# Designing a minibinder against MocE

MocE is a bacterial protein, and the sequence used here may be one domain of it.

Target sequence: MSSNWVEVCAAEEIDEEDVVRFDHEGRTFAVYRSPDDEYFATDGLCTHEQIHLADGLVMGDIIECPKHNGRFNYKTGQARGAPVCVNLRTYPVKVEAGSVFIGLS

The site is built mainly from strands and loops. It combines nonpolar MocE residues (L57, M59, I62, P66) with acidic ones (D15, E17, D18, D55, E64) and the basic R71 and R80. The binder is helical and 83 residues long.

Starting binder: NLIIILIIIKILKMMMKKMVAKLGPSGLDKLQNPNNPNYYRFRALMQMYMYLKRYYLYYYYGVDEDGGDDEERRRRRRRRRRQ

Predicted complex (target, then binder):
């Protein structure tokens, strides 16, 4: 069970419908803000290539990888079509006192 | 200058959002089909967006593919926000 909440950034630092990179203790993550101002997190690296998803395009509930058109639903981690077929790991996110926290185990 | 680059990044995102919205549900999927008449235009916009976004982050935060300590990036963001 995740009980380790780590501060990512101020919630306002993530633009609406966008993503930021978050590195913590040798791991890298992507943290998203949806069009509806909900926050989500996944592993930062695309499951197909070593390309960071924070450099990609957020459109609706989809994150598109920069290079090979790999697409994932960042809310669920689900791979959305070829060539990607391996889902992203997702992490719990909360917003408290204007800051975004990611739940790590 | 970095402010102008940020404005261009936002304009590029807006242009792509308009193209996707005009195609309705699954518009993003449709724009990834090479037979779509706007495929190459959308791809060009996306490549410019992603290039400028990486350029902006490199110069604004001083971070590249190796990544920096996330704590240091947070401190830099806080300092610049106060300015």
């Amino acid at each position: 069970m995740s009980s380790n909440w780590v501060e990512v950034c101020a919630a306002e630092e993530i633009d609406e419908e966008d993503v930021v990179r978050f590195d913590h203790e040798g791991r890298t993550f992507a943290v998203y803000r949806s069009p509806d101002d909900e926050y989500f997190a996944t592993d930062g690296l695309c499951t197909h290539e070593q390309i960071h998803l924070a450099d990609g395009l957020v459109m609706g509930d989809i994150i598109e990888c920069p290079k090979h058109n790999g697409r994932f639903n960042y809310k669920t981690g689900q791979a959305r079509g070829a060539p990607v077929c391996v889902n992203l790991r997702t992490y719990p996110v909360k917003v408290e006192a204007g800051s975004v926290f990611i739940g790590l185990s | 200058n970095l402010i102008i680059i940020l404005i261009i990044i936002k304009i590029l995102k807006m242009m792509m959002k308009k193209m996707v919205a005009k195609l309705g549900p699954s518009g993003l999927d449709k724009l990834q089909n090479p037979n779509n008449p706007n495929y190459y235009r959308f791809r060009a916009l996306m490549q410019m967006y992603m290039y400028l976004k990486r350029y902006y982050l490199y110069y604004y935060y001083g971070v590249d593919e190796d990544g920096g300590d996330d704590e240091e990036r947070r401190r830099r963001r806080r300092r610049r926000r106060r300015q």

All structures and binding effects here are computed estimates, not measurements. Each variant makes one change to the binder of the current lead, initially the starting design.

## 1. R74→E

Binder R74, in helix 4, has no steady contact with MocE. R74→E versus the current lead is a tie in predicted binding. The glutamate makes no lasting contact either, which probably explains why reversing the charge matters so little. The arginine stays.

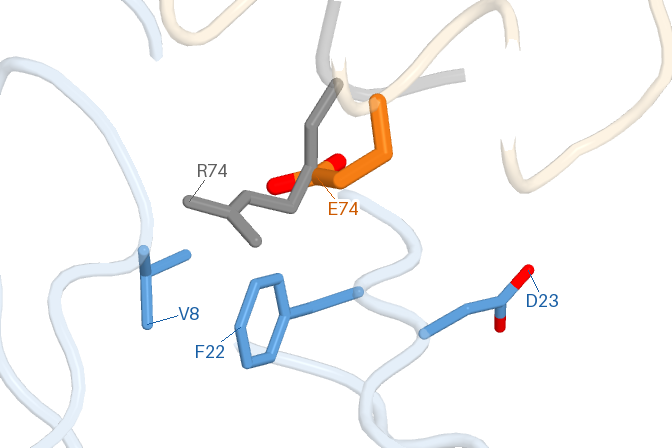
R74→E near MocE V8, F22 and D23, with the old binder laid onto the new pose, the old side chain gray, the new one orange and target residues blue. These views use one predicted model apiece and draw its polar contacts as dashes; the description keeps to bonds found in a majority of the models.

## 2. D29→E

Binder D29, in helix 2, forms a salt bridge with MocE R71. Bearing D29→E, the binder is predicted to bind with about the same strength. The longer glutamate keeps the negative charge but only grazes R71, so the extra reach seems to offer nothing. D29 is retained.

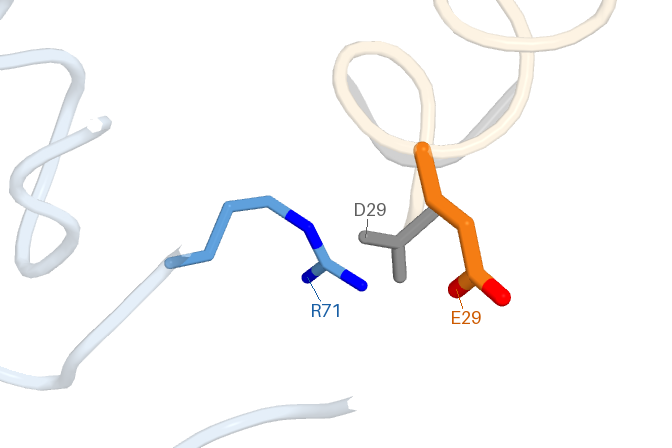
D29→E beside MocE R71.

## 3. M50→F

Binder M50, in helix 3, rests against MocE G56, L57 and P66. For M50→F, we'd expect stronger binding than the current lead's. Phenylalanine covers the same residues, although binder R54 stops packing against MocE D55. A flat, rigid ring plausibly fits over the glycine and proline better than a flexible methionine does. This variant becomes the current lead.

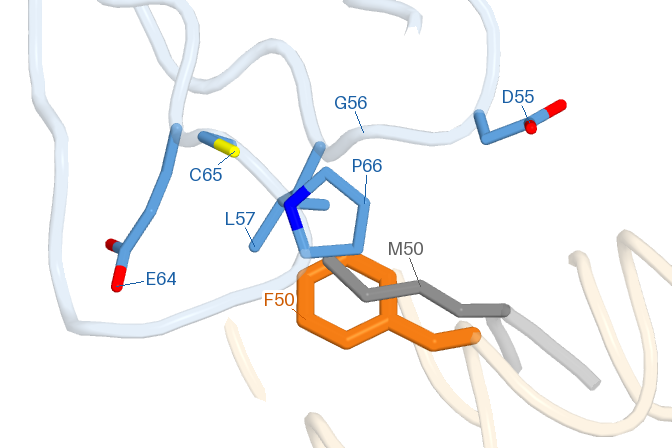
M50→F with MocE D55, G56, L57, E64, C65 and P66.

## 4. D29→E

In the current lead, binder D29 pairs with both R71 and R80 of MocE. After D29→E on this background, the binder likely binds as before. The pose shifts, and glutamate again only brushes R71. The salt bridges go at no evident cost, so they may contribute little. D29 stays.

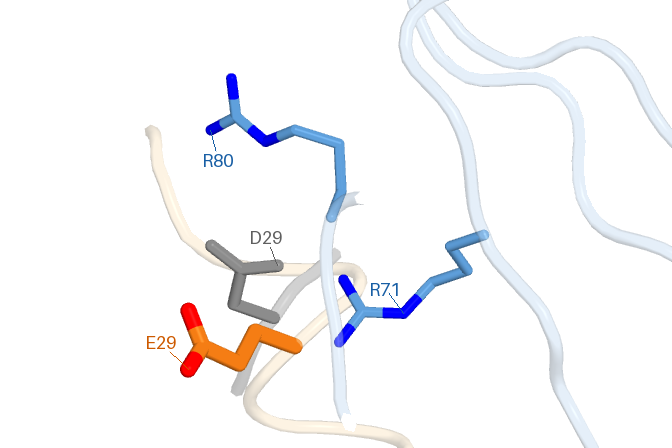
D29→E with MocE R71 and R80.

## 5. K17→R

Binder K17, in helix 1, forms a salt bridge with MocE E17 and lies against both E17 and M59. The K17→R variant is predicted to bind on par with the current lead. Arginine keeps the salt bridge and the M59 contact, so it probably does much the same job. The pose moves, and binder Q32 comes away from MocE R71. The change is not kept.

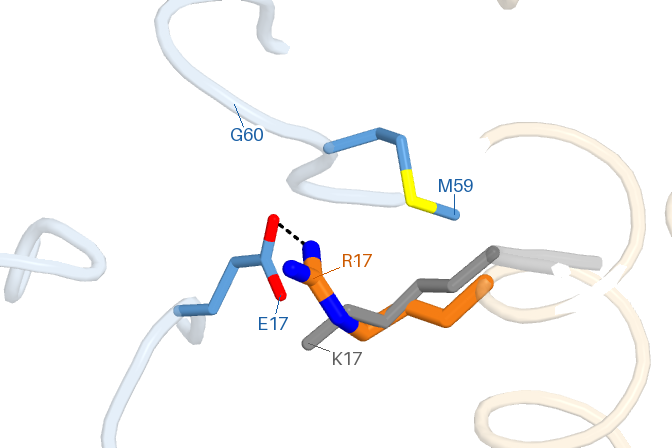
K17→R with MocE E17, M59 and G60.

## 6. Q32→H

Binder Q32, in helix 2, leans on MocE R71 in the current lead. In modelled binding, Q32→H has the advantage over that lead. Histidine holds the R71 contact and adds a hydrogen bond to MocE E64, while binder M46 loses its packing against E64. The compact ring may suit this spot because it can lie against an arginine while presenting a donor to a carboxylate. H32 is carried forward.

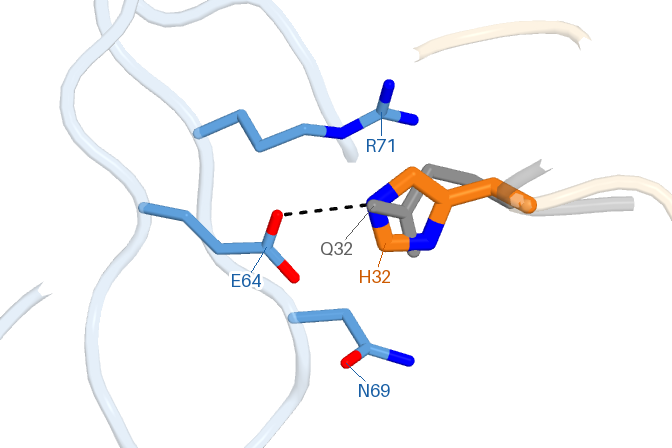
Q32→H among MocE E64, N69 and R71.

## 7. D69→S

Binder D69, in helix 4, makes no lasting contact with the target. With D69→S, the binder is expected to bind MocE with essentially unchanged strength. The pose shifts, but serine is also clear of the interface, where removing a charge probably has little to act on. The lead keeps D69.

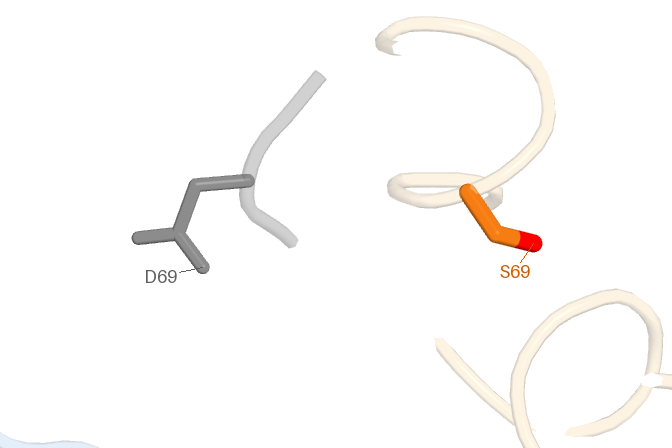
D69→S, with the old binder laid onto the new pose and no MocE residue close enough to draw.

## 8. M46→L

Binder M46, in helix 3, sits against MocE L57. For M46→L, we'd expect binding to be stronger than the current lead's. Leucine makes only glancing contact with MocE L57, E64 and N69, so the contacts don't explain the gain. One possibility is that a less flexible, helix-friendly side chain steadies this face of the binder. The variant becomes the current lead.

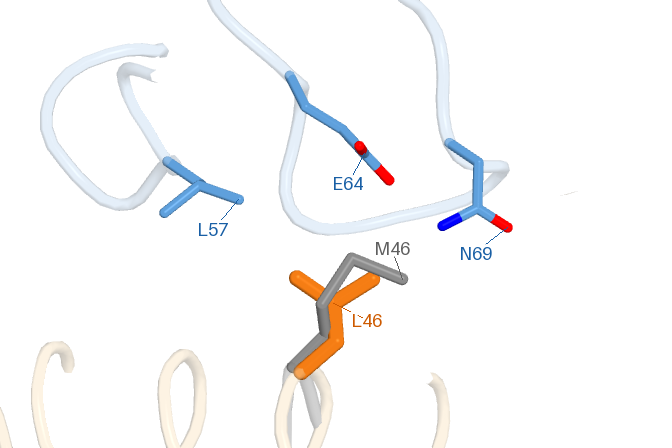
M46→L with MocE L57, E64 and N69.

## 9. R43→L

Binder R43, also in helix 3, just reaches MocE N69. After R43→L, predicted binding stays about where it was. Leucine has no steady target contact, suggesting that the arginine's light touch adds little. R43 remains.

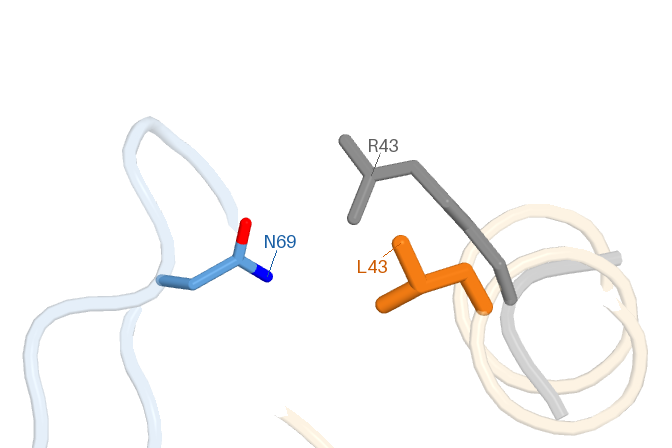
R43→L near MocE N69.

## 10. K17→H

Binder K17 still has its salt bridge to MocE E17 and its packing on E17 and M59. The K17→H variant is expected to bind about as well as the current lead. Histidine trades the salt bridge for a hydrogen bond to E17 and still lies on M59. Lysine, arginine and histidine all engage both residues, so a full positive charge seems optional. K17 stays.

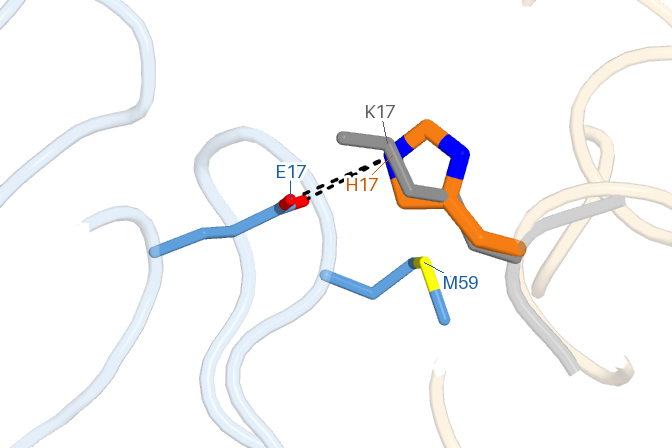
K17→H with MocE E17 and M59.

## 11. F50→N

Binder F50 covers MocE G56, L57 and P66. Set against F50→N, the current lead has a large advantage in predicted binding. Asparagine touches P66 and hydrogen-bonds to its backbone, but leaves G56 and L57. That bond apparently cannot replace broad nonpolar coverage, and the change is dropped.

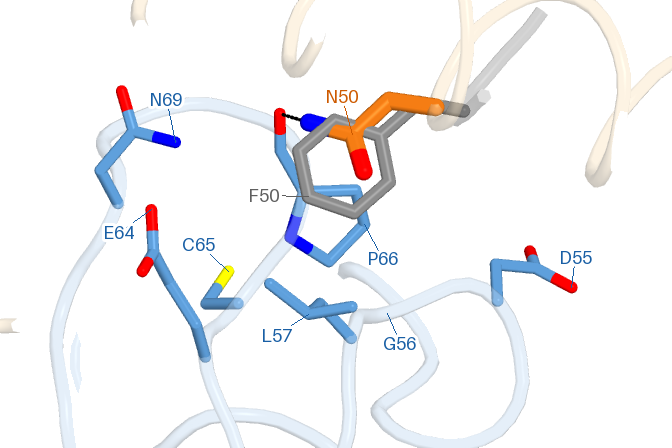
F50→N with MocE D55, G56, L57, E64, C65, P66 and N69.

## 12. F42→Y

Binder F42, in helix 3, has no steady contact with MocE. Bearing F42→Y, the binder is predicted to bind less strongly. Tyrosine skims MocE L57, M59 and E64 without forming a hydrogen bond to them. Its hydroxyl may be partly shielded from water with nothing in return, though such faint contacts leave the cause uncertain. F42 is kept.

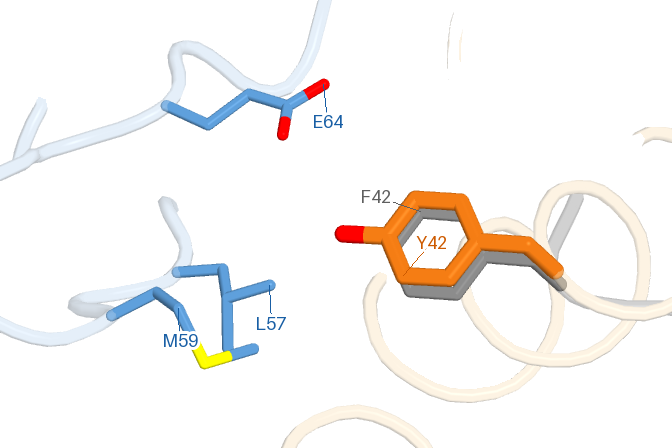
F42→Y near MocE L57, M59 and E64.

## 13. K13→S

Binder K13, in helix 1, hydrogen-bonds to the backbone of MocE E17 and V58 and packs against E17 and L57. For K13→S, we'd expect weaker binding than the current lead's. Serine only grazes L57 and is probably too short to reach the backbone carbonyls. Binder K10 gains a salt bridge with MocE D18, which does not appear to compensate. K13 stays.

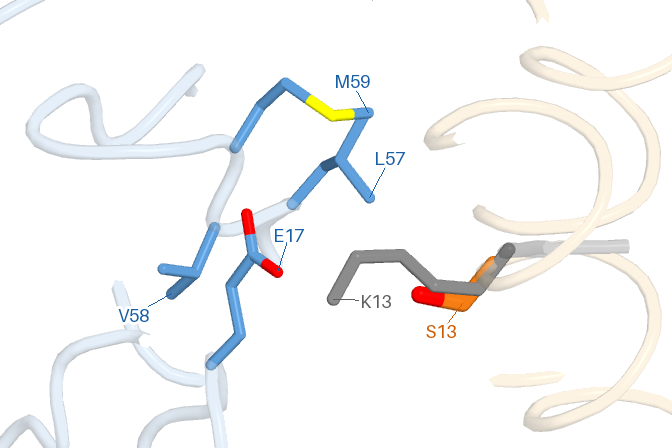
K13→S with MocE E17, L57, V58 and M59.

## 14. F50→V

The ring of binder F50 spans MocE G56, L57 and P66. After F50→V, the binder likely binds far more loosely. Valine reaches only P66 and the pose shifts. Binder K13 also stops packing on MocE E17, and the binder's own L57 leaves MocE D55. Being nonpolar seems insufficient without the length to cross the patch. F50 is retained.

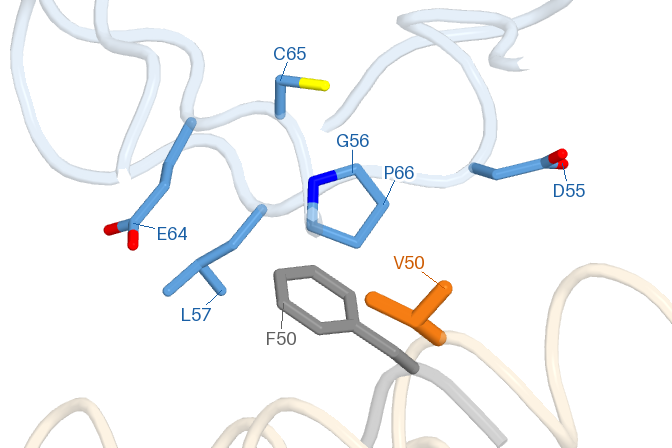
F50→V with MocE D55, G56, L57, E64, C65 and P66.

## 15. D70→R

Binder D70, in helix 4, forms no steady contact with the target. The D70→R variant is predicted to bind on par with the current lead. Arginine finds no stable partner on MocE either, consistent with this helix lying outside the interface. The change is not adopted.

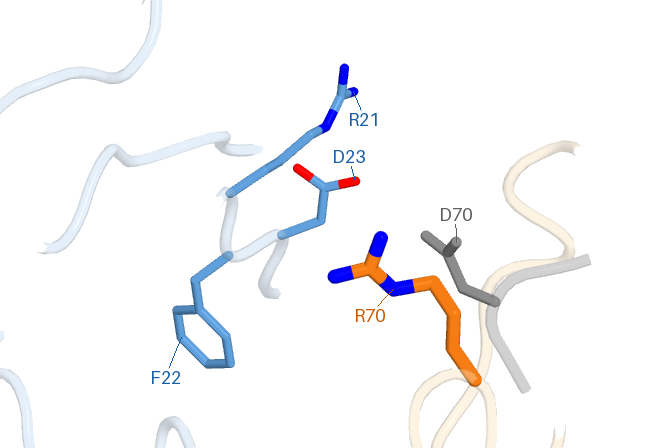
D70→R near MocE R21, F22 and D23, with the old binder laid onto the new pose.

## 16. F50→W

Binder F50 lies across MocE G56, L57 and P66. Between F50→W and the current lead, computed binding favors the lead by a wide margin. Tryptophan keeps only the P66 contact, the pose shifts, and binder K13 loses its packing on MocE E17. The larger ring probably cannot settle where phenylalanine does, and F50 stays.

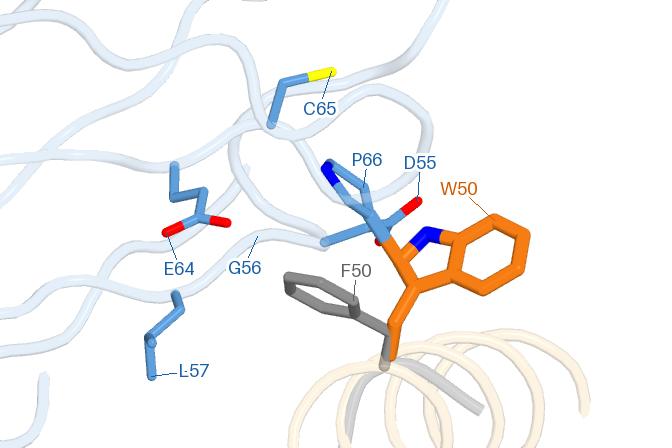
F50→W with MocE D55, G56, L57, E64, C65 and P66.

## The final design

The best design is variant 8, carrying M50→F + Q32→H + M46→L. It is predicted to bind far better than the starting design, and its interface is modelled with confidence.

Final binder: NLIIILIIIKILKMMMKKMVAKLGPSGLDKLHNPNNPNYYRFRALLQMYFYLKRYYLYYYYGVDEDGGDDEERRRRRRRRRRQ

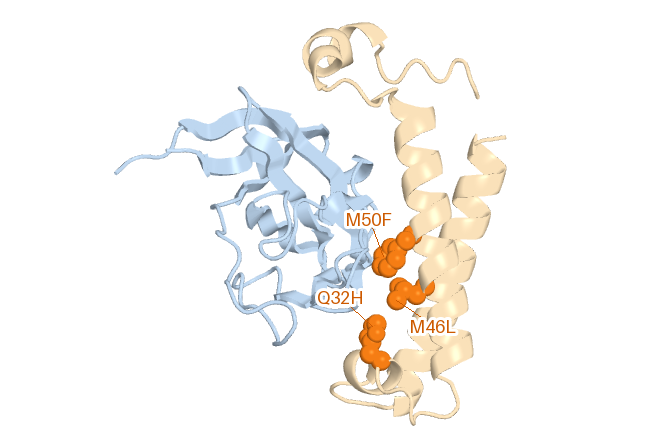
The final complex, with MocE pale blue, the binder pale orange and the side chains that differ from the start as orange spheres.

## What MocE wants from a binder

The predictions favor a side chain at binder position 50 that covers MocE G56, L57 and P66 together. Phenylalanine does best, and methionine also spans the patch. Avoid asparagine, valine and tryptophan, which all retreat to P66. Nearby, leucine is preferred to methionine at 46, and phenylalanine to tyrosine at 42.

On the polar side, the predictions favor a long donor such as lysine at binder position 13, reaching the backbone of MocE E17 and V58, over a short serine. They also favor histidine at 32, against MocE E64, N69 and R71. Position 17 accepts lysine, arginine or histidine, while the changes tried at 29, 43 and in helix 4 make little difference.

The remaining modelled contacts come from positions that were never varied. Binder M16 and Y49 pack on MocE L57, V20 on M59, and L28 on I62 and R71, while binder L57 rests on MocE D55. Binder K10 and K53 pair with MocE D15 and D18, respectively. Together, these suggest a binder that covers the nonpolar surface around MocE L57 and places lysines along its acidic edge.